# A minibinder at the surface of MJ0514.1

The target was the uncharacterized polyferredoxin-like protein MJ0514.1 from *Methanocaldococcus jannaschii*.

Target sequence: MIKEIIAKHFNLADKNIQLLPKFNIILNKREIIVKEDKCISCGKCIEICPVNAITYSSDGLYITINKEKCVFCGKCKKVCPTNAIVIIRLRCEINEDARIIEVDKYEFIDYISERCASCLVCLRNCPFNAIEEYGSKIRIDINKCELCGKCEEICPLNAIILR

Starting binder sequence: LPLMTRKQFEAFKLDIAKAFGFDGVERMVYYVDEDDDGEEIARLKIVYKDGNWIRVNVPAWVIKDQ

All structures and outcomes described here were predicted by computation, and none was measured in an experiment.

## The paired strands and their neighbours

The first mutant combined p.Arg55Gln and p.Asn57Ser in the binder's third strand. Arg55 and Asn57 paired backbone to backbone with target Ile26 and Asn24, respectively, and packed against them. Arg55 also hydrogen-bonded to target Asn158. The predicted outcome was a loss of affinity relative to the starting design, which remained the running best. No reliable bound structure emerged, so the loss could not be traced to either mutation.

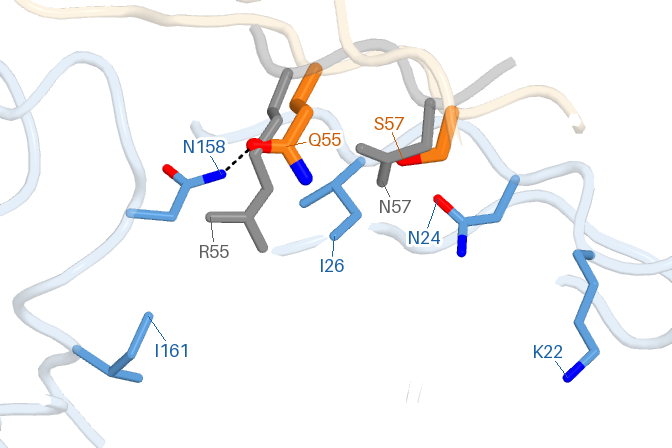
Mutations p.Arg55Gln and p.Asn57Ser near target Asn24, Ile26 and Asn158, with old side chains gray, new ones orange and target residues blue. Only one of the repeated predictions is pictured each time, with dashes for its possible hydrogen bonds; the discussion ignores those that don't recur across predictions.

Next came p.Arg27Ile with p.Trp53Gln. Arg27, in the binder's first strand, hydrogen-bonded to the backbone of target Glu153 and Ile154. Trp53, in the third, lay against target Ile26, Asn28, Arg91, Glu152 and Glu153. The pair was predicted to weaken binding. The mutant could not be placed with confidence, but isoleucine has no side-chain hydrogen-bond donor and glutamine lacks tryptophan's broad face, so either could have contributed.

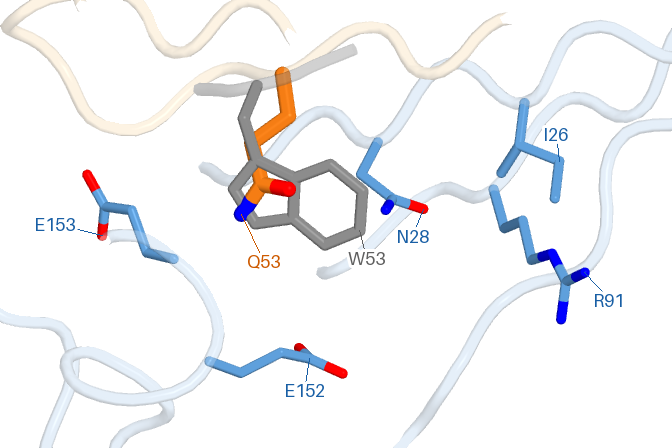
Mutation p.Trp53Gln among target Ile26, Asn28, Arg91, Glu152 and Glu153.

Another mutant joined p.Ala11Asn to p.Lys45Arg. Ala11, in the binder's helix, only grazed target His9. Lys45, in its second strand, hydrogen-bonded to target Asn158 and the backbone of Glu152, Glu153 and Cys155. In the prediction, this variant performed worse than the running best. Its contacts were uncertain, though a site that surrounds lysine's compact amino group may fit arginine's wide, flat tip poorly.

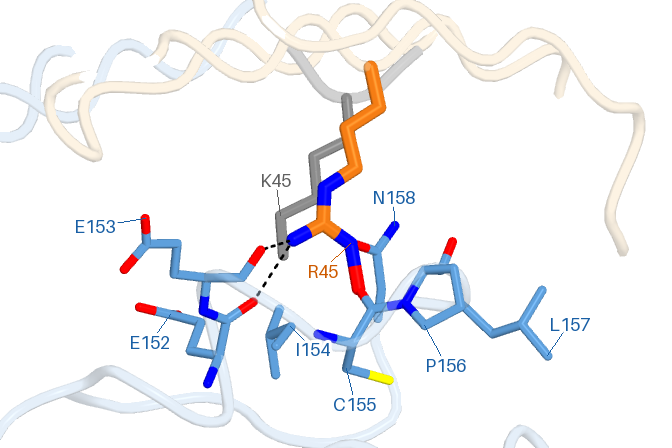
Mutation p.Lys45Arg beside the target segment from Glu152 to Asn158.

The mutations p.Glu39Asp and p.Arg55Glu altered a second-strand residue that brushed target Lys22 and the arginine that lay on target Ile26 and Asn158. Afterwards, the modelled binder held on far more loosely than the running best. There was no dependable structure to inspect. Reversing the charge at position 55 was the likelier cause, since the other mutation was conservative and peripheral.

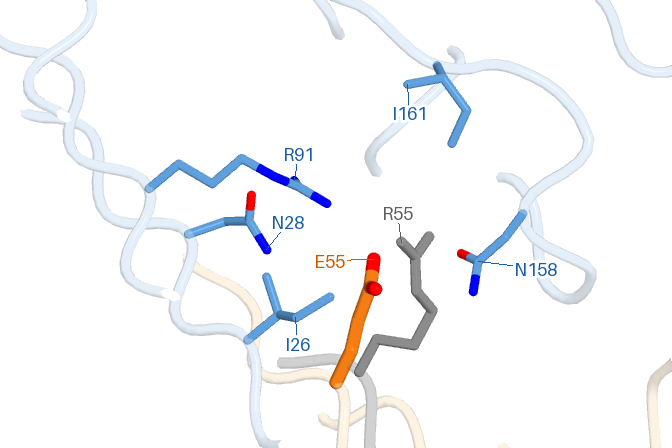
Mutation p.Arg55Glu near target Ile26, Asn28, Arg91 and Asn158.

A broader mutant carried p.Pro2Phe, p.Val47Thr, p.Arg55Gln and p.Asn57Ser. Binder Pro2, in the N-terminal loop, had no steady partner, second-strand Val47 rested on target Glu153, and Arg55 and Asn57 lined the target's strand. The computed interface was likely worse than that of the running best. With no trustworthy placement, the effects of the four mutations could not be separated.

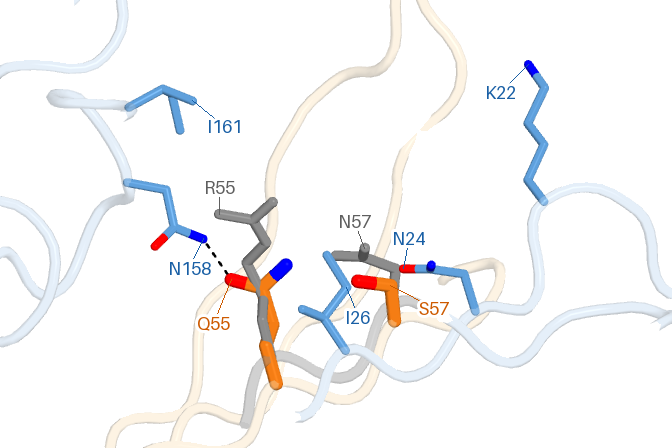
Mutations p.Arg55Gln and p.Asn57Ser opposite target Asn24, Ile26 and Asn158.

The next mutant combined p.Ala11Asp, p.Arg43Tyr, p.Lys45Tyr and p.Asn57Ser. Binder Ala11 and Arg43 lightly touched target His9 and Asn158, respectively, while Lys45 bonded to the target backbone around Glu153 and Asn57 to target Asn24. The predicted outcome was a loss of affinity.

The binder shifted on the target. Its Asp11 still grazed His9, Tyr43 had no steady contact, Tyr45 met target Pro127 and Phe128, and Ser57 bonded to the backbone of target Asn24. First-strand packing on target Ile154 and Pro156 disappeared. Losing the lysine's hydrogen bonds may have freed that side of the binder to move.

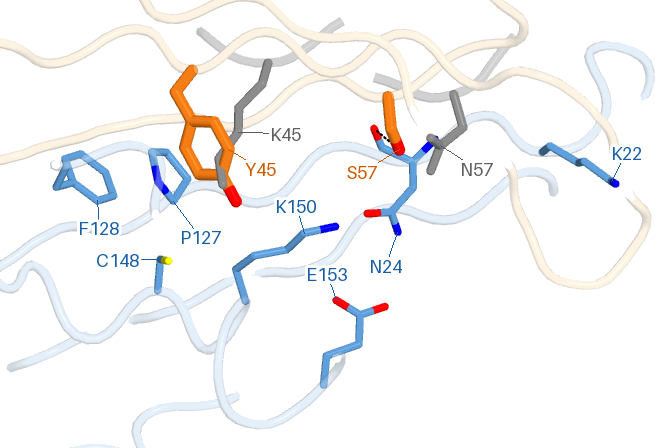
Mutations p.Lys45Tyr and p.Asn57Ser with target Asn24, Pro127, Phe128 and Glu153.

Then p.Pro2Phe and p.Arg55Gln were tried as a pair, replacing the unengaged proline and the arginine on target Ile26 and Asn158. They were predicted to strengthen binding slightly, and this mutant became the running best. Phe2 settled against target Leu12 and Leu20. Gln55 kept the backbone pairing and the hydrogen bond to Asn158 but lost arginine's packing. The added hydrophobic contact may have outweighed that loss, although neither mutation was tested alone.

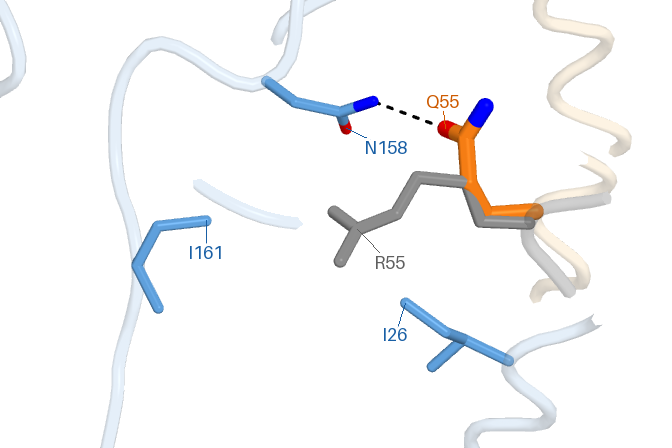
Mutation p.Arg55Gln beside target Ile26, Asn158 and Ile161.

On this new background came p.Ile41Val and p.Asn57Ser. Ile41, in the binder's second strand, leaned on target Lys22, and Asn57 engaged target Asn24. The variant was predicted to perform far worse than the running best. No convincing complex was obtained. Shortening both side chains plausibly removed too much support from one short stretch of the target.

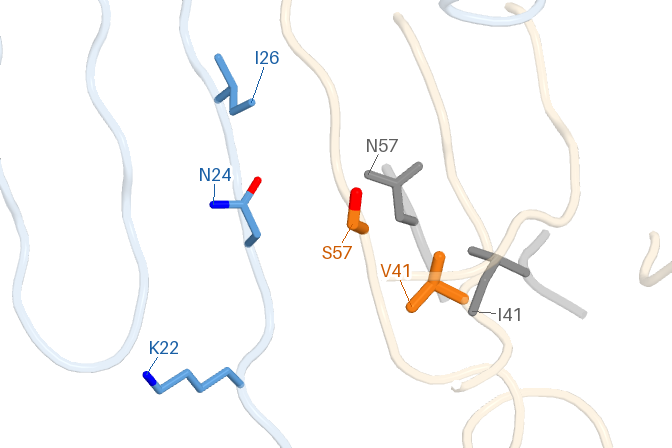
Mutations p.Ile41Val and p.Asn57Ser near target Lys22, Asn24 and Ile26.

The mutations p.Phe12Asn and p.Trp53Tyr changed two aromatic residues. Phe12, in the binder's helix, touched target Ile5, Ile6, His9 and Phe10, while Trp53 spanned target Ile26, Asn28, Glu152 and Glu153. The resulting binder was expected to hold on far more loosely than the running best. Its position was unresolved. Polar asparagine would suit the largely hydrophobic patch poorly, and tyrosine covers less surface than tryptophan, so both were plausible causes.

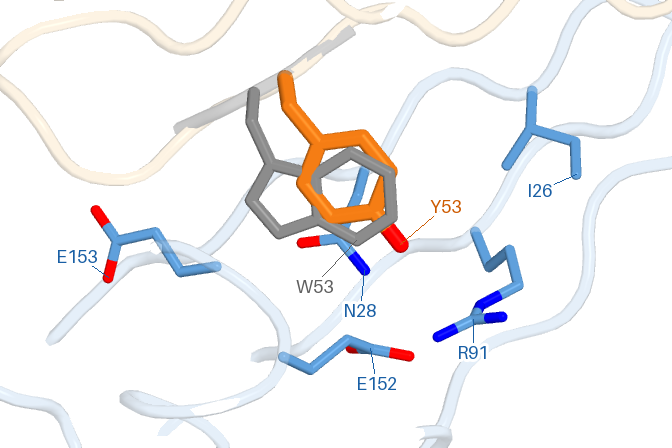
Mutation p.Trp53Tyr among target Ile26, Asn28, Arg91, Glu152 and Glu153.

Next, p.Asn57Ser was made alone. Besides pairing through its backbone, Asn57 had packed against target Asn24 and made a further hydrogen bond to it. The predicted interface was likely worse than that of the running best. Ser57 retained only the backbone pairing, and binder Pro59 left target Lys22, although some packing appeared elsewhere. Serine seemed too short to replace the amide, which may also have burdened the earlier mutants that carried it.

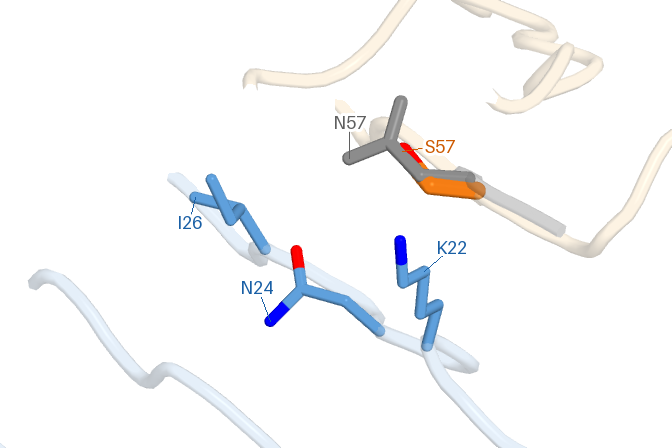
Mutation p.Asn57Ser opposite target Lys22, Asn24 and Ile26.

## The helix and the rim of the interface

The mutation p.Asp15Glu lengthened a residue of the binder's helix that formed a salt bridge with target Lys8 and a hydrogen bond with His9. The predicted outcome was a slight gain of affinity, and the mutation was carried forward. Glu15 kept both interactions and now packed against target Ile5 instead of His9. Elsewhere, binder Phe20, Phe22 and Ile54 gained contacts with target Lys29, Leu27 and Ile25, respectively. The extra methylene may have let the helix sit a little more comfortably.

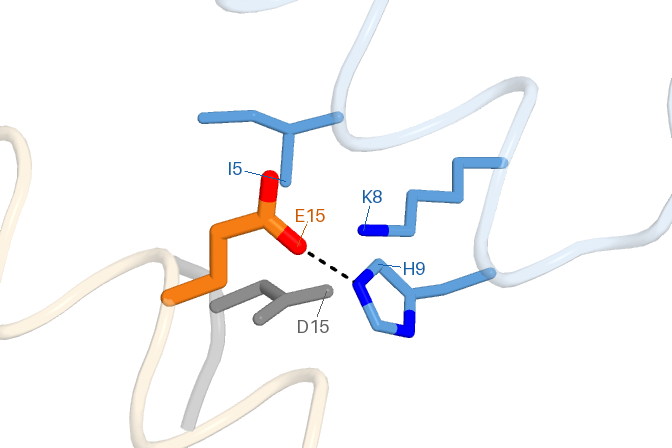
Mutation p.Asp15Glu facing target Ile5, Lys8 and His9.

On its own, p.Ile41Val removed one carbon from the side chain resting on target Lys22. It was predicted to weaken binding. Val41 made no lasting contact, and binder Pro59 also lost Lys22. New contacts with target Leu12, Leu20 and Glu68 did not compensate. Isoleucine's reach was probably needed to meet the hydrocarbon portion of the lysine.

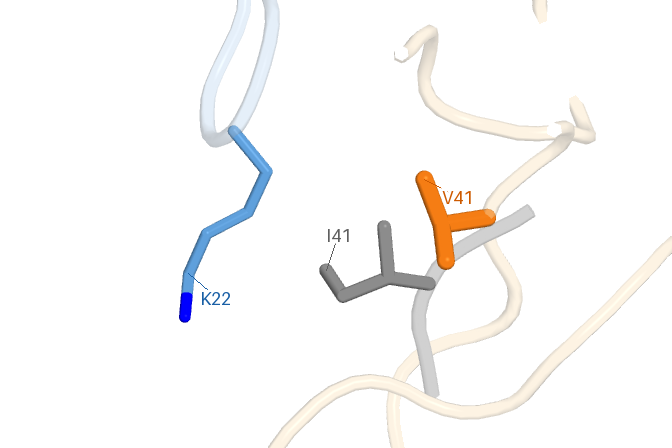
Mutation p.Ile41Val beside target Lys22.

Another mutant brought together p.Lys13Ala and p.Glu15Asn in the helix, p.Met28Lys in the first strand and p.Ala42Ser in the second. Of the old residues, only Glu15 steadily touched the target, at Ile5, Lys8 and His9. In the prediction, the variant performed better than the running best, and all four mutations were kept.

None of the new residues made a steady contact, so the salt bridge was evidently dispensable here. Binder Phe12 exchanged target Ile5 for Phe23 and Ile25, and binder Lys49 reached target Glu68. The helix may have repacked, but the contacts did not reveal which mutation helped or why.

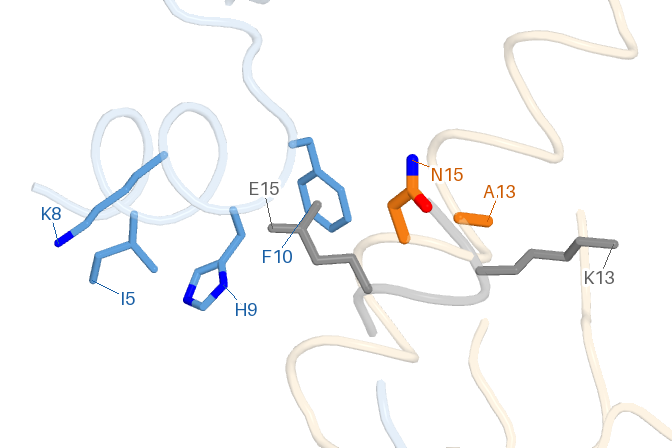
Mutations p.Glu15Asn and p.Lys13Ala with target Ile5, Lys8, His9 and Phe10.

The reversion p.Phe2Pro was then paired with p.Ile16Val. By now binder Phe2 only skimmed target Ile17, while Ile16, in the helix, rested on target Ile25. The modelled binder held on about as tightly as the running best, which stayed in place. Pro2 met target Phe10, and Val16 touched target Ile2 as well as Ile25. Either both positions tolerated these hydrophobic swaps or their effects cancelled.

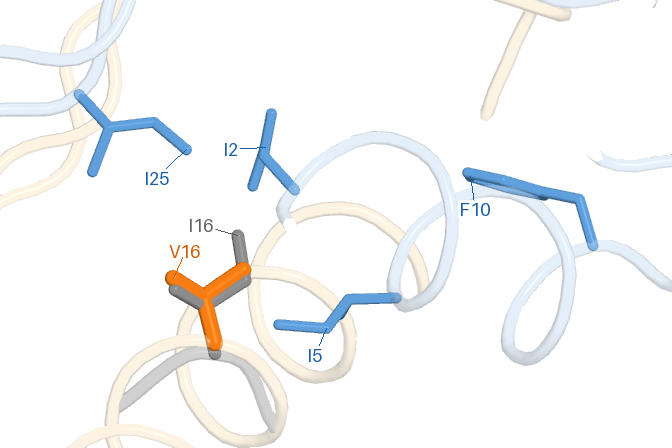
Mutation p.Ile16Val among target Ile2, Ile5, Phe10 and Ile25.

## The central hydrophobic patch and the flanking sheet

The mutation p.Ile54Val trimmed a third-strand residue that lay across target Ile25 and Leu27. The computed interface was likely worse than that of the running best. Val54 reached only Leu27, and binder Lys45 lost its bond to the backbone of target Cys155. Despite new contacts from the binder's N-terminus and helix, the smaller side chain probably left the centre less well filled.

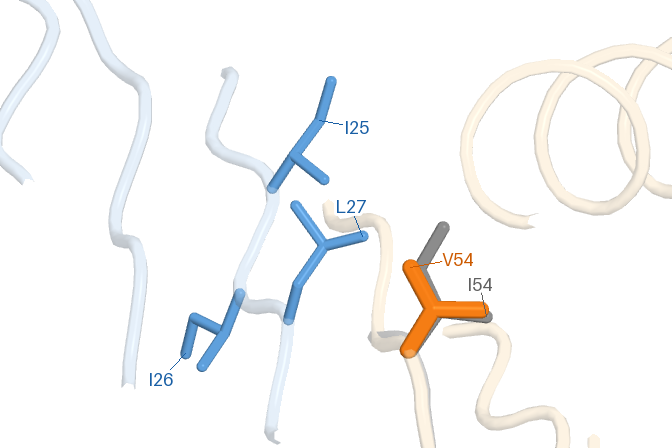
Mutation p.Ile54Val against target Ile25, Ile26 and Leu27.

Next, p.Ile16Val was combined with the reversion p.Gln55Arg. Binder Ile16 touched target Ile25, and Gln55 hydrogen-bonded to target Asn158 and the backbone of Ile26. The predicted outcome was a gain of affinity, making this mutant the running best.

Val16 contacted target Ile2, Ile25 and Leu27, while Arg55 kept the hydrogen bonds and added packing on Asn158. Binder Asp50 gained a salt bridge to target Lys67, and Trp53 regained target Arg91. Because valine had brought no net gain alongside p.Phe2Pro, arginine may have mattered more, but no mutant isolated it.

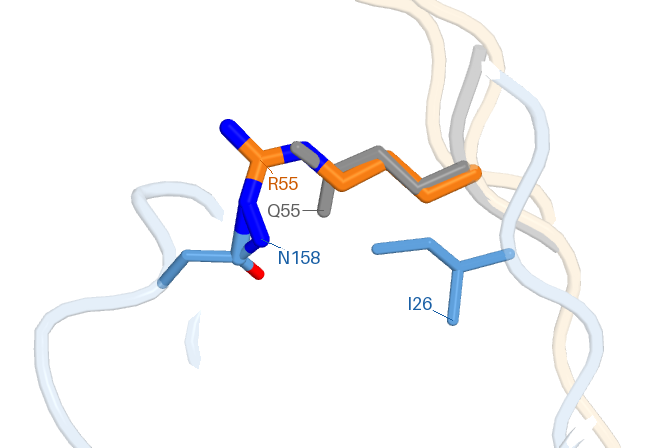
Mutation p.Gln55Arg beside target Ile26 and Asn158.

In the binder's first strand, p.Arg27Val was paired with p.Tyr31Gly. Arg27 bonded to the backbone of target Glu153 and Ile154, and Tyr31 lay against target Leu157. The pair was predicted to weaken binding. Neither Val27 nor Gly31 kept a steady contact, and binder Phe12 lost target Ile6 and Phe10. The short replacements probably could not span the gap, and glycine may also have loosened the strand.

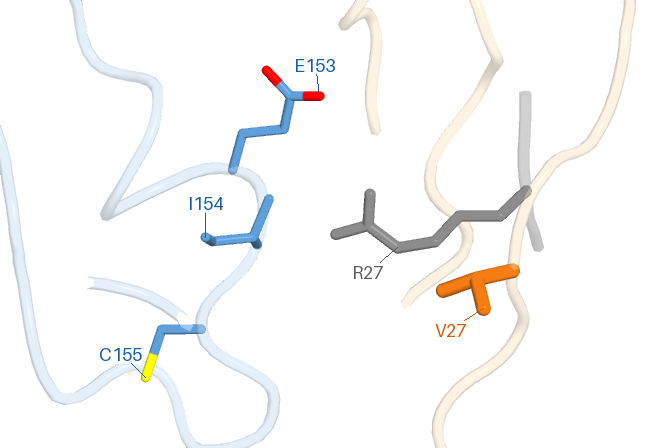
Mutation p.Arg27Val near target Glu153, Ile154 and Cys155.

## The whole interface

The best design overall was the one reached with p.Ile16Val and p.Gln55Arg. It differed from the start by p.Pro2Phe, p.Lys13Ala, p.Asp15Asn, p.Ile16Val, p.Met28Lys and p.Ala42Ser, position 55 having returned to arginine. It was predicted to be far better than the starting design, with moderate confidence in its modelled interface.

Final binder sequence: LFLMTRKQFEAFALNVAKAFGFDGVERKVYYVDEDDDGEEISRLKIVYKDGNWIRVNVPAWVIKDQ

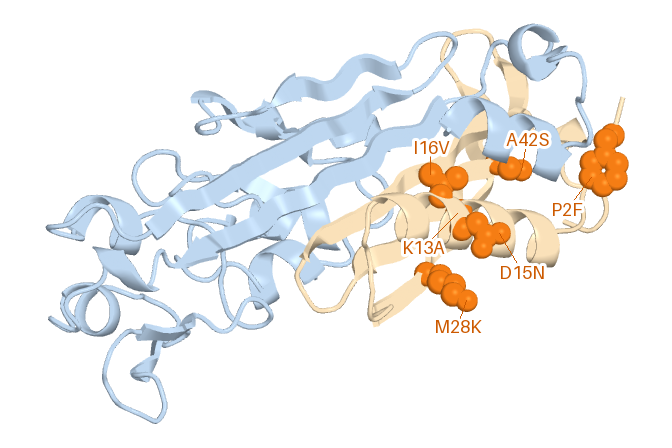
The final complex, with the target pale blue, the binder pale orange and the side chains that differ from the start shown as orange spheres.

The predictions favored a binder whose third strand paired with target Asn24, Ile26 and Asn28 and backed that pairing with suitable side chains: a broad tryptophan at 53, isoleucine at 54 and the asparagine amide at 57. At 55, arginine or glutamine could hydrogen-bond to target Asn158, with arginine possibly preferable.

On one side of this strand, the favored designs covered the target's hydrophobic helix and strand surfaces with Phe12, Phe20, Phe22 and an aliphatic residue at 16. On the other, binder Arg27 and Lys45 offered hydrogen bonds to the target backbone from Glu152 to Cys155, while Val29 and Tyr31 covered target Pro156 and Leu157. At the rim, binder Ile41 supported target Lys22. Positions 2 and 15 accepted more than one kind of side chain.

The clearest changes to avoid, each predicted to weaken binding on its own, were shortening binder Ile41 or Ile54 to valine and Asn57 to serine. Less directly, combined mutants argued against a negative charge at 55, a small polar residue at 12, glycine at 31, and replacing Arg27, Lys45 or Trp53.